# Editing a nanobody against a Bacteroidota DUF4157 protein

The target was a DUF4157 domain-containing protein from Bacteroidota, possibly a single domain of it.

Target sequence: MEGIDFSILEHSFPARMAAYNLKARKVAIVFGNTIHLYGATTKEFLENTAWVKHELCHIRQYKQYGFWGFIARYLFESLRSGYYNNRFEVEARAAEHL

Starting nanobody, numbered sequentially along the chain: EVQLQASGGGLVQPGGSLRLSCAASGIIFRYHEVSWYRQAPGKQREVVATINTGGITTYQDSVEGRFTISRDMAKNTVYLQMNSLKPEDTAVYFCNATLFSFISVEYWGQGTQVTVSS

Co-folded model of the target and the binder:
């Protein structure tokens, strides 16, 4: 996999709010080139190769379509094909095994 | 709402076998990484076996060769077949499902007690 510049933000407020609303102890959210964590540490994330590859795929998608371009396409795909069959998620799950 | 229902625990003699089940509602296990964890009295919770979305399994060294994780996608259920049980396998066993996604999230089931009498 090519070297992709990305950042990790622990104790992220958006991730904390998502964890609260989902009643989850661990949440990660990808915004642009930044992976927002709550309840998980940078070490924990980086040690899970499949998780890293999945989220880096989303970062590539942000680069390909632009920040708002990707978000708009992601939401449209979720409405059209459902969350699990969203083509961006299918691609990211495939990336877990590369 | 998401629920993970773990069952199949019990009392068994050393060398015996048990099969744990974790049935899910509110999520589809095919899209989740699913793990079995255990917690013995006075010890920290530890991962025992994992099956990823691609069906690849991994095991803690102490259980490899004795435990098998598997899934039945039609029943939305993950199993842990535990053979050649030892007293040190005595613990509460929990199932865990993690979705890797644009918004990644983790879910836990209630525990089921496994006791292996010496």
């Amino acid at each position: 996999m090519e070297g992709i510049d990305f950042s990790i933000l622990e104790h992220s407020f958006p991730a904390r709010m998502a964890a609260y609303n989902l009643k989850a102890r661990k949440v990660a959210i990808v915004f642009g080139n930044t992976i927002h964590l709550y309840g998980a540490t940078t070490k924990e994330f980086l040690e899970n190769t499949a998780w890293v590859k999945h989220e880096l795929c989303h970062i590539r998608q942000y680069k390909q379509y632009g920040f708002w371009g990707f978000i708009a396409r992601y939401l449209f795909e979720s409405l059209r094909s459902g969350y699990y069959n969203n083509r961006f998620e299918v691609e990211a799950r495939a990336a877990e095994h590369l | 709402e998401v629920q993970l229902q773990a069952s199949g625990g019990g009392l068994v003699q050393p060398g015996g076998s048990l099969r744990l089940s974790c049935a899910a509602s509110g999520i589809i296990f095919r899209y989740h990484e699913v793990s079995w964890y255990r917690q013995a009295p006075g010890k920290q919770r530890e991962v025992v076996a994992t099956i990823n979305t691609g069906g690849i399994t991994t095991y803690q060294d102490s259980v490899e060769g004795r435990f098998t994780i598997s899934r039945d996608m039609a029943k939305n259920t993950v199993y842990l077949q535990m053979n050649s049980l030892k007293p040190e396998d005595t613990a509460v066993y929990f199932c865990n499902a993690t979705l890797f996604s644009f918004i990644s999230v983790e879910y836990w089931g209630q525990g089921t007690q496994v006791t292996v009498s010496s």

All structures and binding changes described here were computed predictions, not measurements.

## Ser104Asp

On a quick pass, Ser104Asp in CDR3 seemed to hurt predicted binding badly relative to the starting nanobody, the first reference. Ser104 had paired its backbone with the target's Ala28, hydrogen-bonded to Trp51 and Glu55, and rested against Trp51. With aspartate, the complex could not be modelled reliably. Replacing a small hydroxyl group with a negative charge beside the target's Glu55 plausibly turned a hydrogen bond into repulsion.

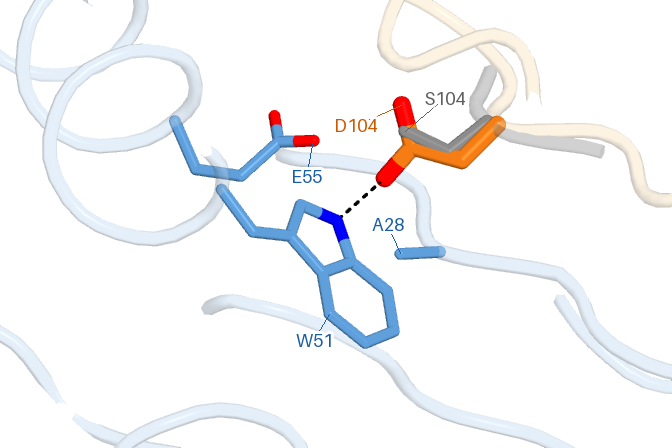
Ser104Asp with target Ala28, Trp51 and Glu55; in close-ups the old side chain is gray, the new one orange and the target's residues blue. Here and below, any dashes link polar atoms that lie close in one sampled model; the text follows the consensus of the predictions, so the two can differ.

## Ile103Gln

Ile103Gln was evaluated next, and the predicted effect on binding was strongly unfavorable. Ile103, in CDR3, had lain against Ile29 on a strand of the target. The glutamine design had no trustworthy placement, leaving no new contacts to inspect. A polar amide was probably a poor substitute for a branched hydrocarbon on this nonpolar surface.

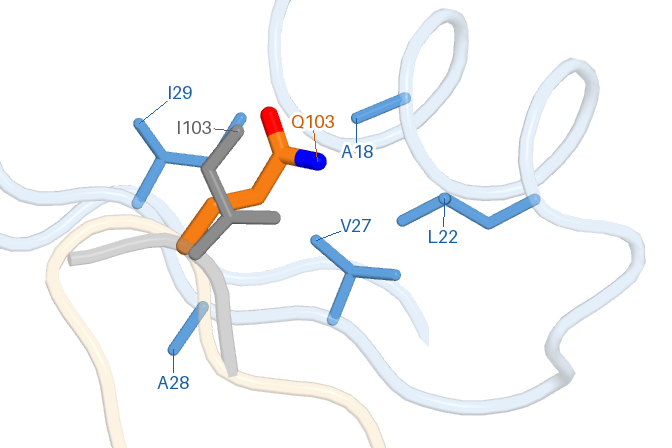
Ile103Gln with target Ala18, Leu22, Val27, Ala28 and Ile29.

## Phe102Leu

Consider Phe102Leu: relative to the reference, predicted affinity was raised. The backbone of this CDR3 residue paired with the target's Val30 and hydrogen-bonded to His58 and Glu89, while its ring nestled among Tyr62, Phe70 and Tyr74. Leucine kept all of this and added side-chain contact with His58. The aromatic pocket may have accommodated a compact, flexible hydrophobe more easily than another ring. This design became the reference.

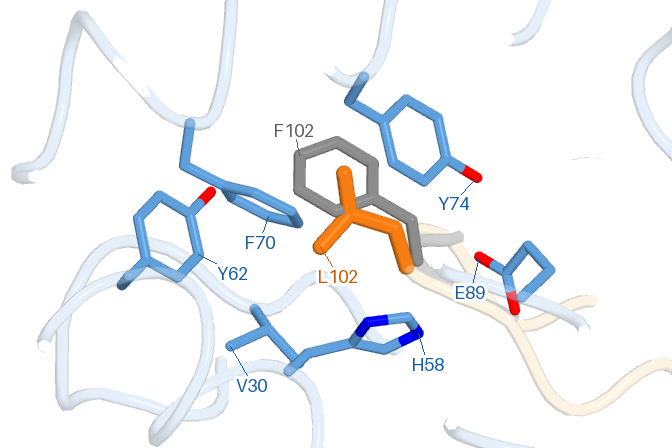
Phe102Leu with target Val30, His58, Tyr62, Phe70, Tyr74 and Glu89.

## Leu102Asp

For the Leu102Asp design, predicted affinity fell steeply. Leucine had filled the pocket lined by the target's His58, Tyr62, Phe70 and Tyr74, whereas aspartate yielded no dependable bound structure. The two side chains have similar shapes, so chemistry was the likely cause: a carboxylate is costly to bury, especially near the target's Glu89. Leu102 stayed.

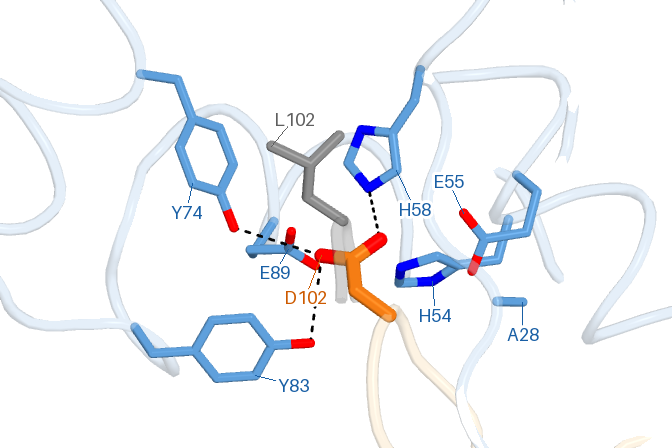
Leu102Asp with nearby target residues, including His58, Tyr74 and Glu89.

## Glu106Val

Glu106Val, in CDR3, was flagged as probably indistinguishable from the reference in predicted binding. Glu106 had met the target's Lys26 through backbone pairing, side-chain packing and a salt bridge. Valine gave up the salt bridge, kept the rest and reached Trp51.

Elsewhere, the binder's Phe100 gained a backbone hydrogen bond to target Tyr83 and contact with Glu96, and binder Trp108 met Lys26, while binder Ser101 lost its hydrogen bond to Tyr83. Gains and losses may have balanced, and the edit was not kept.

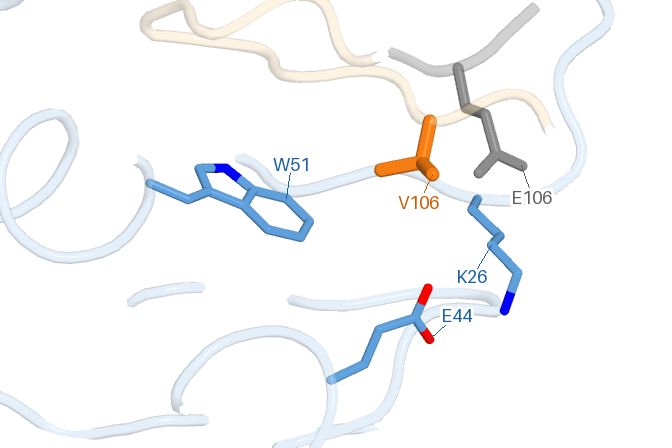
Glu106Val with target Lys26, Glu44 and Trp51.

## Ser101Gly

The short version for Ser101Gly was likely no change in predicted binding. Ser101, in CDR3, had touched and hydrogen-bonded to the target's Tyr83, with its backbone bonded to His54. Glycine retained only the backbone bond. The serine side chain therefore appeared to contribute little, though removing it brought no benefit and the reference was unchanged.

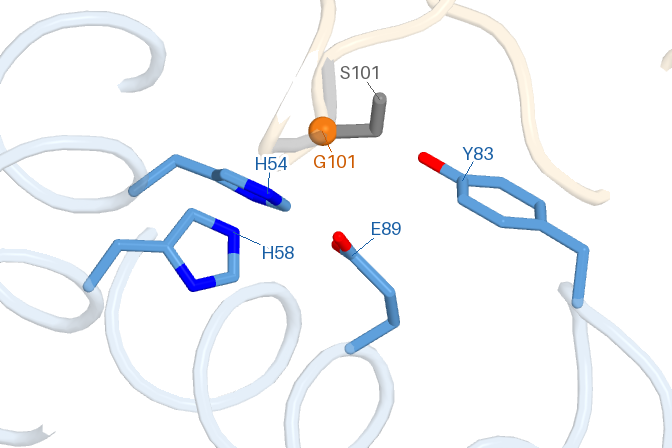
Ser101Gly with target His54, His58, Tyr83 and Glu89.

## Tyr31Arg

At a glance, Tyr31Arg in CDR1 seemed to hurt predicted binding. The tyrosine had leaned on the target's Tyr84 and Arg93. Arginine kept only the Tyr84 contact, and the binder's Leu99 also lost touch with target Tyr83. A neutral ring may have suited this spot better than a positive charge close to Arg93, so Tyr31 remained.

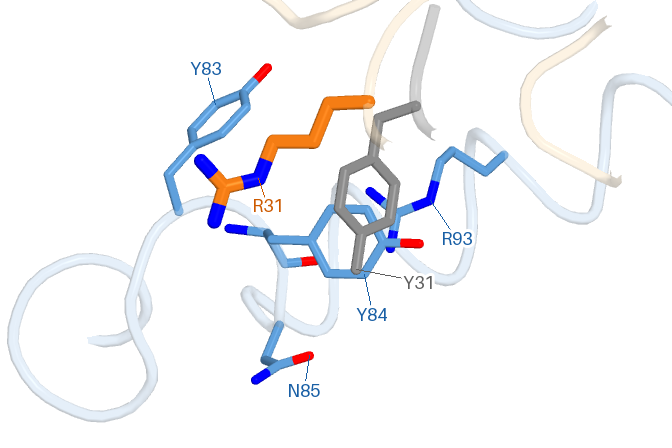
Tyr31Arg with target Tyr83, Tyr84, Asn85 and Arg93.

## Ile103Pro

When Ile103Pro was evaluated, the predicted call was heavily unfavorable. Isoleucine had covered the target's Ile29, and with proline no convincing complex emerged. The binder's flanking residues, 102 and 104, both paired their backbones with the target strand, and proline's constrained ring may have distorted that stretch. Like glutamine, it also removed the branched hydrophobic side chain, a possible cause common to both results.

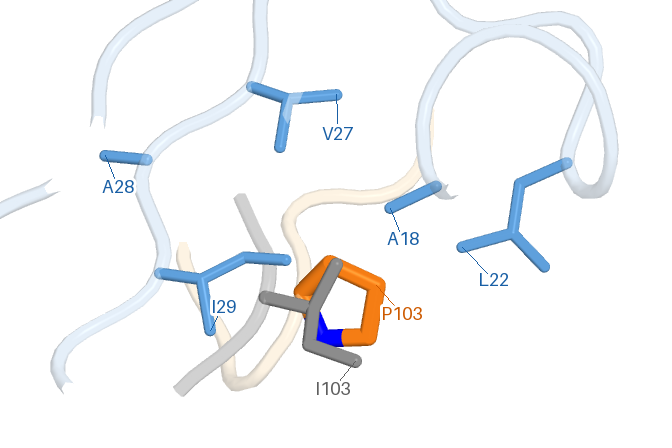
Ile103Pro with target Ala18, Leu22, Val27, Ala28 and Ile29.

## Val105Ile

With Val105Ile, predicted affinity was neither raised nor lowered appreciably. Val105, in CDR3, had only grazed the target's Leu22, Ala24, Lys26 and Val27. Isoleucine's extra carbon brought it firmly against Leu22, but that small addition was apparently too little to matter. Valine was retained.

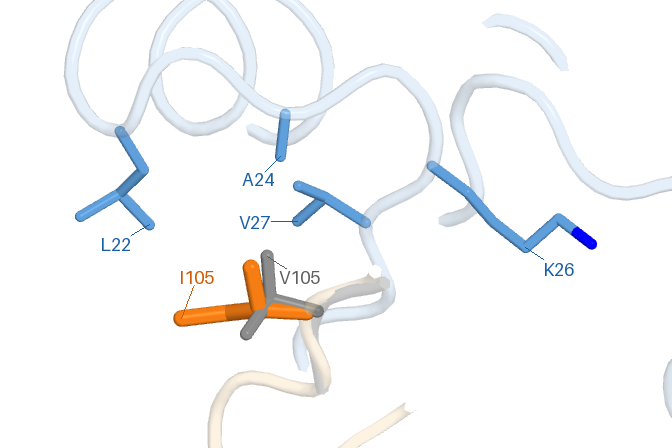
Val105Ile with target Leu22, Ala24, Lys26 and Val27.

## Ile28Trp

For the Ile28Trp design, predicted affinity stayed about level. The binder's Ile28, in CDR1, had rested against the target's Tyr84, whereas the much larger tryptophan merely brushed it. Tolerance of both the added bulk and the weaker contact suggested a peripheral position. The edit was not carried forward.

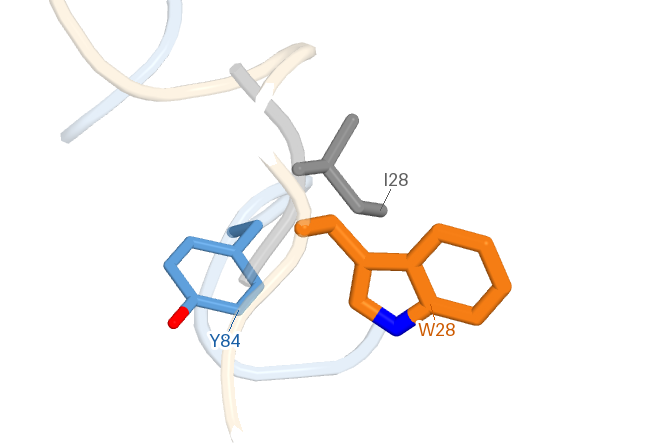
Ile28Trp with target Tyr84.

## Ser101Leu

Ser101Leu was flagged as probably much looser than the reference in the prediction. Leucine pressed against the target's Tyr83 and Glu89 but lost serine's hydrogen bonds to His54 and Tyr83. Its binder neighbours also lost contacts: Leu99 with target Tyr83, Phe100 with Ala50, and Leu102 with Tyr62. Only the binder's Val105 gained, reaching target Ala24.

Since glycine had been tolerated, the missing hydroxyl was an unlikely explanation. More probably, leucine was too bulky and displaced the loop.

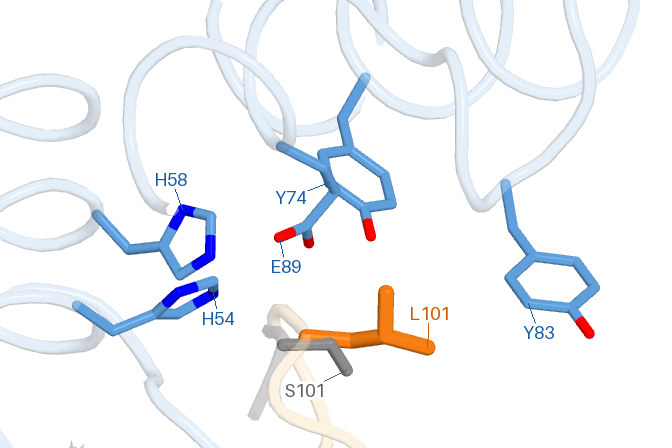
Ser101Leu with target His54, His58, Tyr74, Tyr83 and Glu89.

## Phe100Pro

In short, Phe100Pro likely meant worse binding, as modelled. Phe100, in CDR3, had spread across the target's Ala50, Trp51 and His54, with a backbone hydrogen bond to His54. Proline kept only its packing against His54, while the binder's Val105 picked up target Ala24. The smaller ring probably covered too little of this helix, and it may also have restricted the backbone. Phenylalanine stayed.

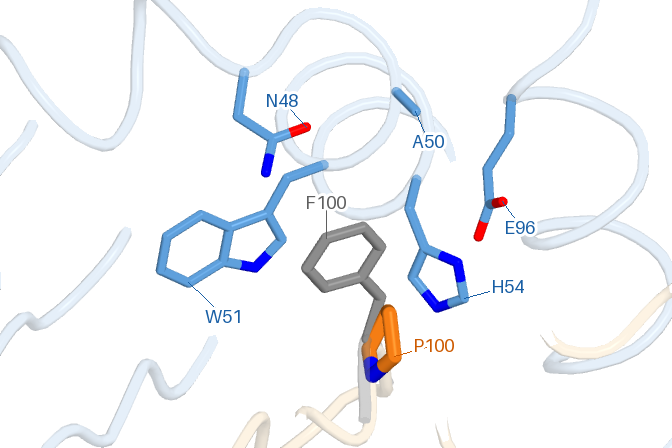
Phe100Pro with target Asn48, Ala50, Trp51, His54 and Glu96.

## Ile27Val

A quick look at Ile27Val suggested a neutral effect on predicted binding. Both isoleucine and valine at this CDR1 position made only glancing contact with the target's Tyr84. Trimming a carbon from a side chain so lightly engaged presumably cost little, and the reference remained the Phe102Leu design.

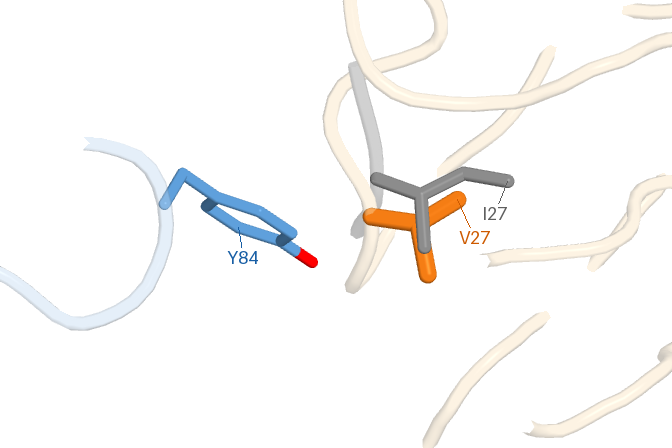
Ile27Val with target Tyr84.

## Glu106Leu

Glu106Leu was evaluated, and the predicted call was strongly favorable. Leucine surrendered the salt bridge to the target's Lys26 but preserved the backbone pairing, and its side chain settled against Lys26, Glu44 and Trp51. Valine had also reached Trp51 without a net gain, so leucine's longer reach, extending to Glu44, may have made the difference.

The wider interface shifted too. The binder's Tyr31 met target Tyr83, and binder Asn52 and Thr53 in CDR2 hydrogen-bonded to target His97 and Tyr84, respectively. Meanwhile, binder Phe100 and Ser101 lost their backbone bonds to His54, and Ser101 its bond to Tyr83. The benefit may thus not have been purely local. This design, carrying Leu102 and Leu106, became the reference.

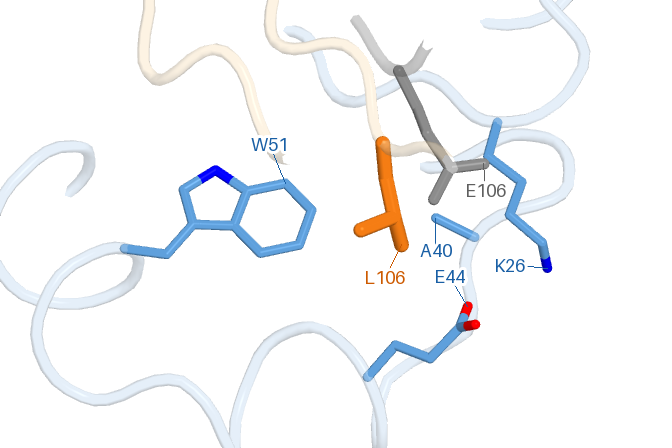
Glu106Leu with target Lys26, Ala40, Glu44 and Trp51.

## Phe100Pro, revisited

Consider Phe100Pro again, now on the new reference: predicted affinity was sharply lowered. Here Phe100 had contacted the target's Asn48, Ala50, Trp51, His54 and Glu96. Proline held only His54 and the backbone hydrogen bond to Tyr83. The binder's Tyr31 and Thr53 also lost their packing against target Tyr83 and Tyr84, respectively.

New contacts from binder Tyr37, Ile56 and Trp108 to target Glu47, His97 and Glu44 did not compensate. The penalty was larger than before, perhaps because phenylalanine now covered more surface.

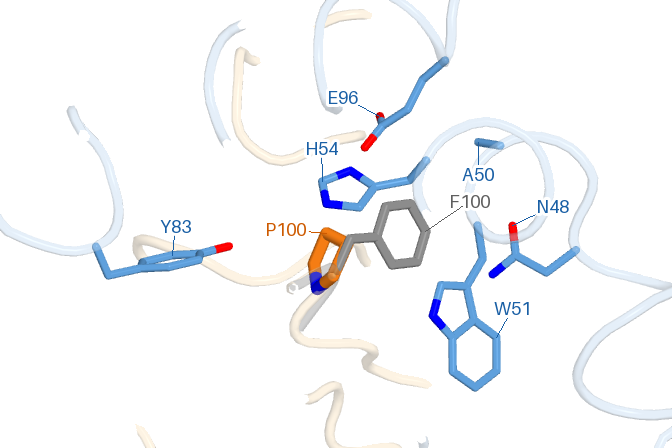
Phe100Pro with target Asn48, Ala50, Trp51, His54, Tyr83 and Glu96.

## Glu33Arg

For the Glu33Arg design, predicted affinity fell. This CDR1 edit exchanged a hydrogen bond to the target's Asn48 for a salt bridge with Glu96. The binder's N-terminus gained contacts with target Lys23 and Arg25, and binder Phe100 regained its backbone bond to His54.

However, binder Asn52 and Thr53 lost their hydrogen bonds to His97 and Tyr84, and binder Thr98 left Trp51. The long arginine may have shifted the nanobody at a cost greater than the salt bridge repaid. Glu33 stayed.

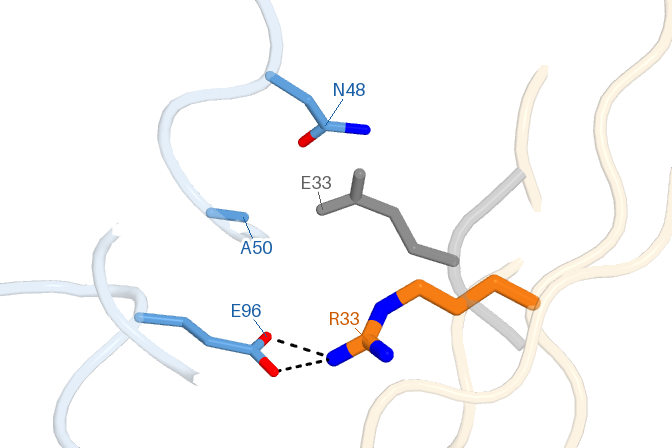
Glu33Arg with target Asn48, Ala50 and Glu96.

## The resulting nanobody

The best design overall carried Phe102Leu and Glu106Leu. It was predicted to bind far better than the starting nanobody, with a confidently modelled interface.

Final sequence: EVQLQASGGGLVQPGGSLRLSCAASGIIFRYHEVSWYRQAPGKQREVVATINTGGITTYQDSVEGRFTISRDMAKNTVYLQMNSLKPEDTAVYFCNATLFSLISVLYWGQGTQVTVSS

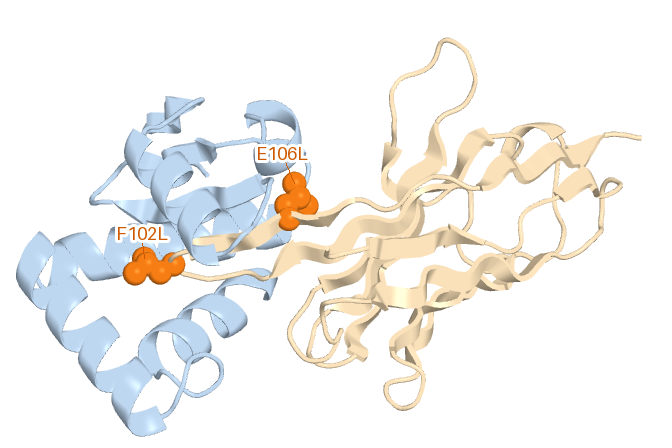
The whole final complex, with the target pale blue, the binder pale orange and the side chains that differ from the start as orange spheres.

## What this target wants from a binder

The predictions favored a CDR3 running alongside the target's strand, with the backbones of binder residues 102, 104 and 106 paired to target Val30, Ala28 and Lys26. Along that stretch, they favored leucine at 102 in the aromatic pocket, isoleucine at 103 against Ile29, and serine at 104 bonding to Trp51 and Glu55. At 106, leucine was preferred to both the shorter valine and the salt-bridging glutamate.

Nearby, the predictions favored phenylalanine at binder position 100 over the target's Trp51 and His54, and a small residue at 101. In CDR1, they favored tyrosine at 31 against target Tyr83 and Tyr84, and glutamate at 33 near Asn48. Binder positions 27, 28 and 105 were indifferent to the hydrophobic swaps tried.

The predictions disfavored aspartate at 102 or 104, glutamine at 103, proline at 100 or 103, leucine's bulk at 101, and arginine at 31 or 33. Overall, they rewarded well-fitted nonpolar side chains along an undisturbed CDR3 backbone.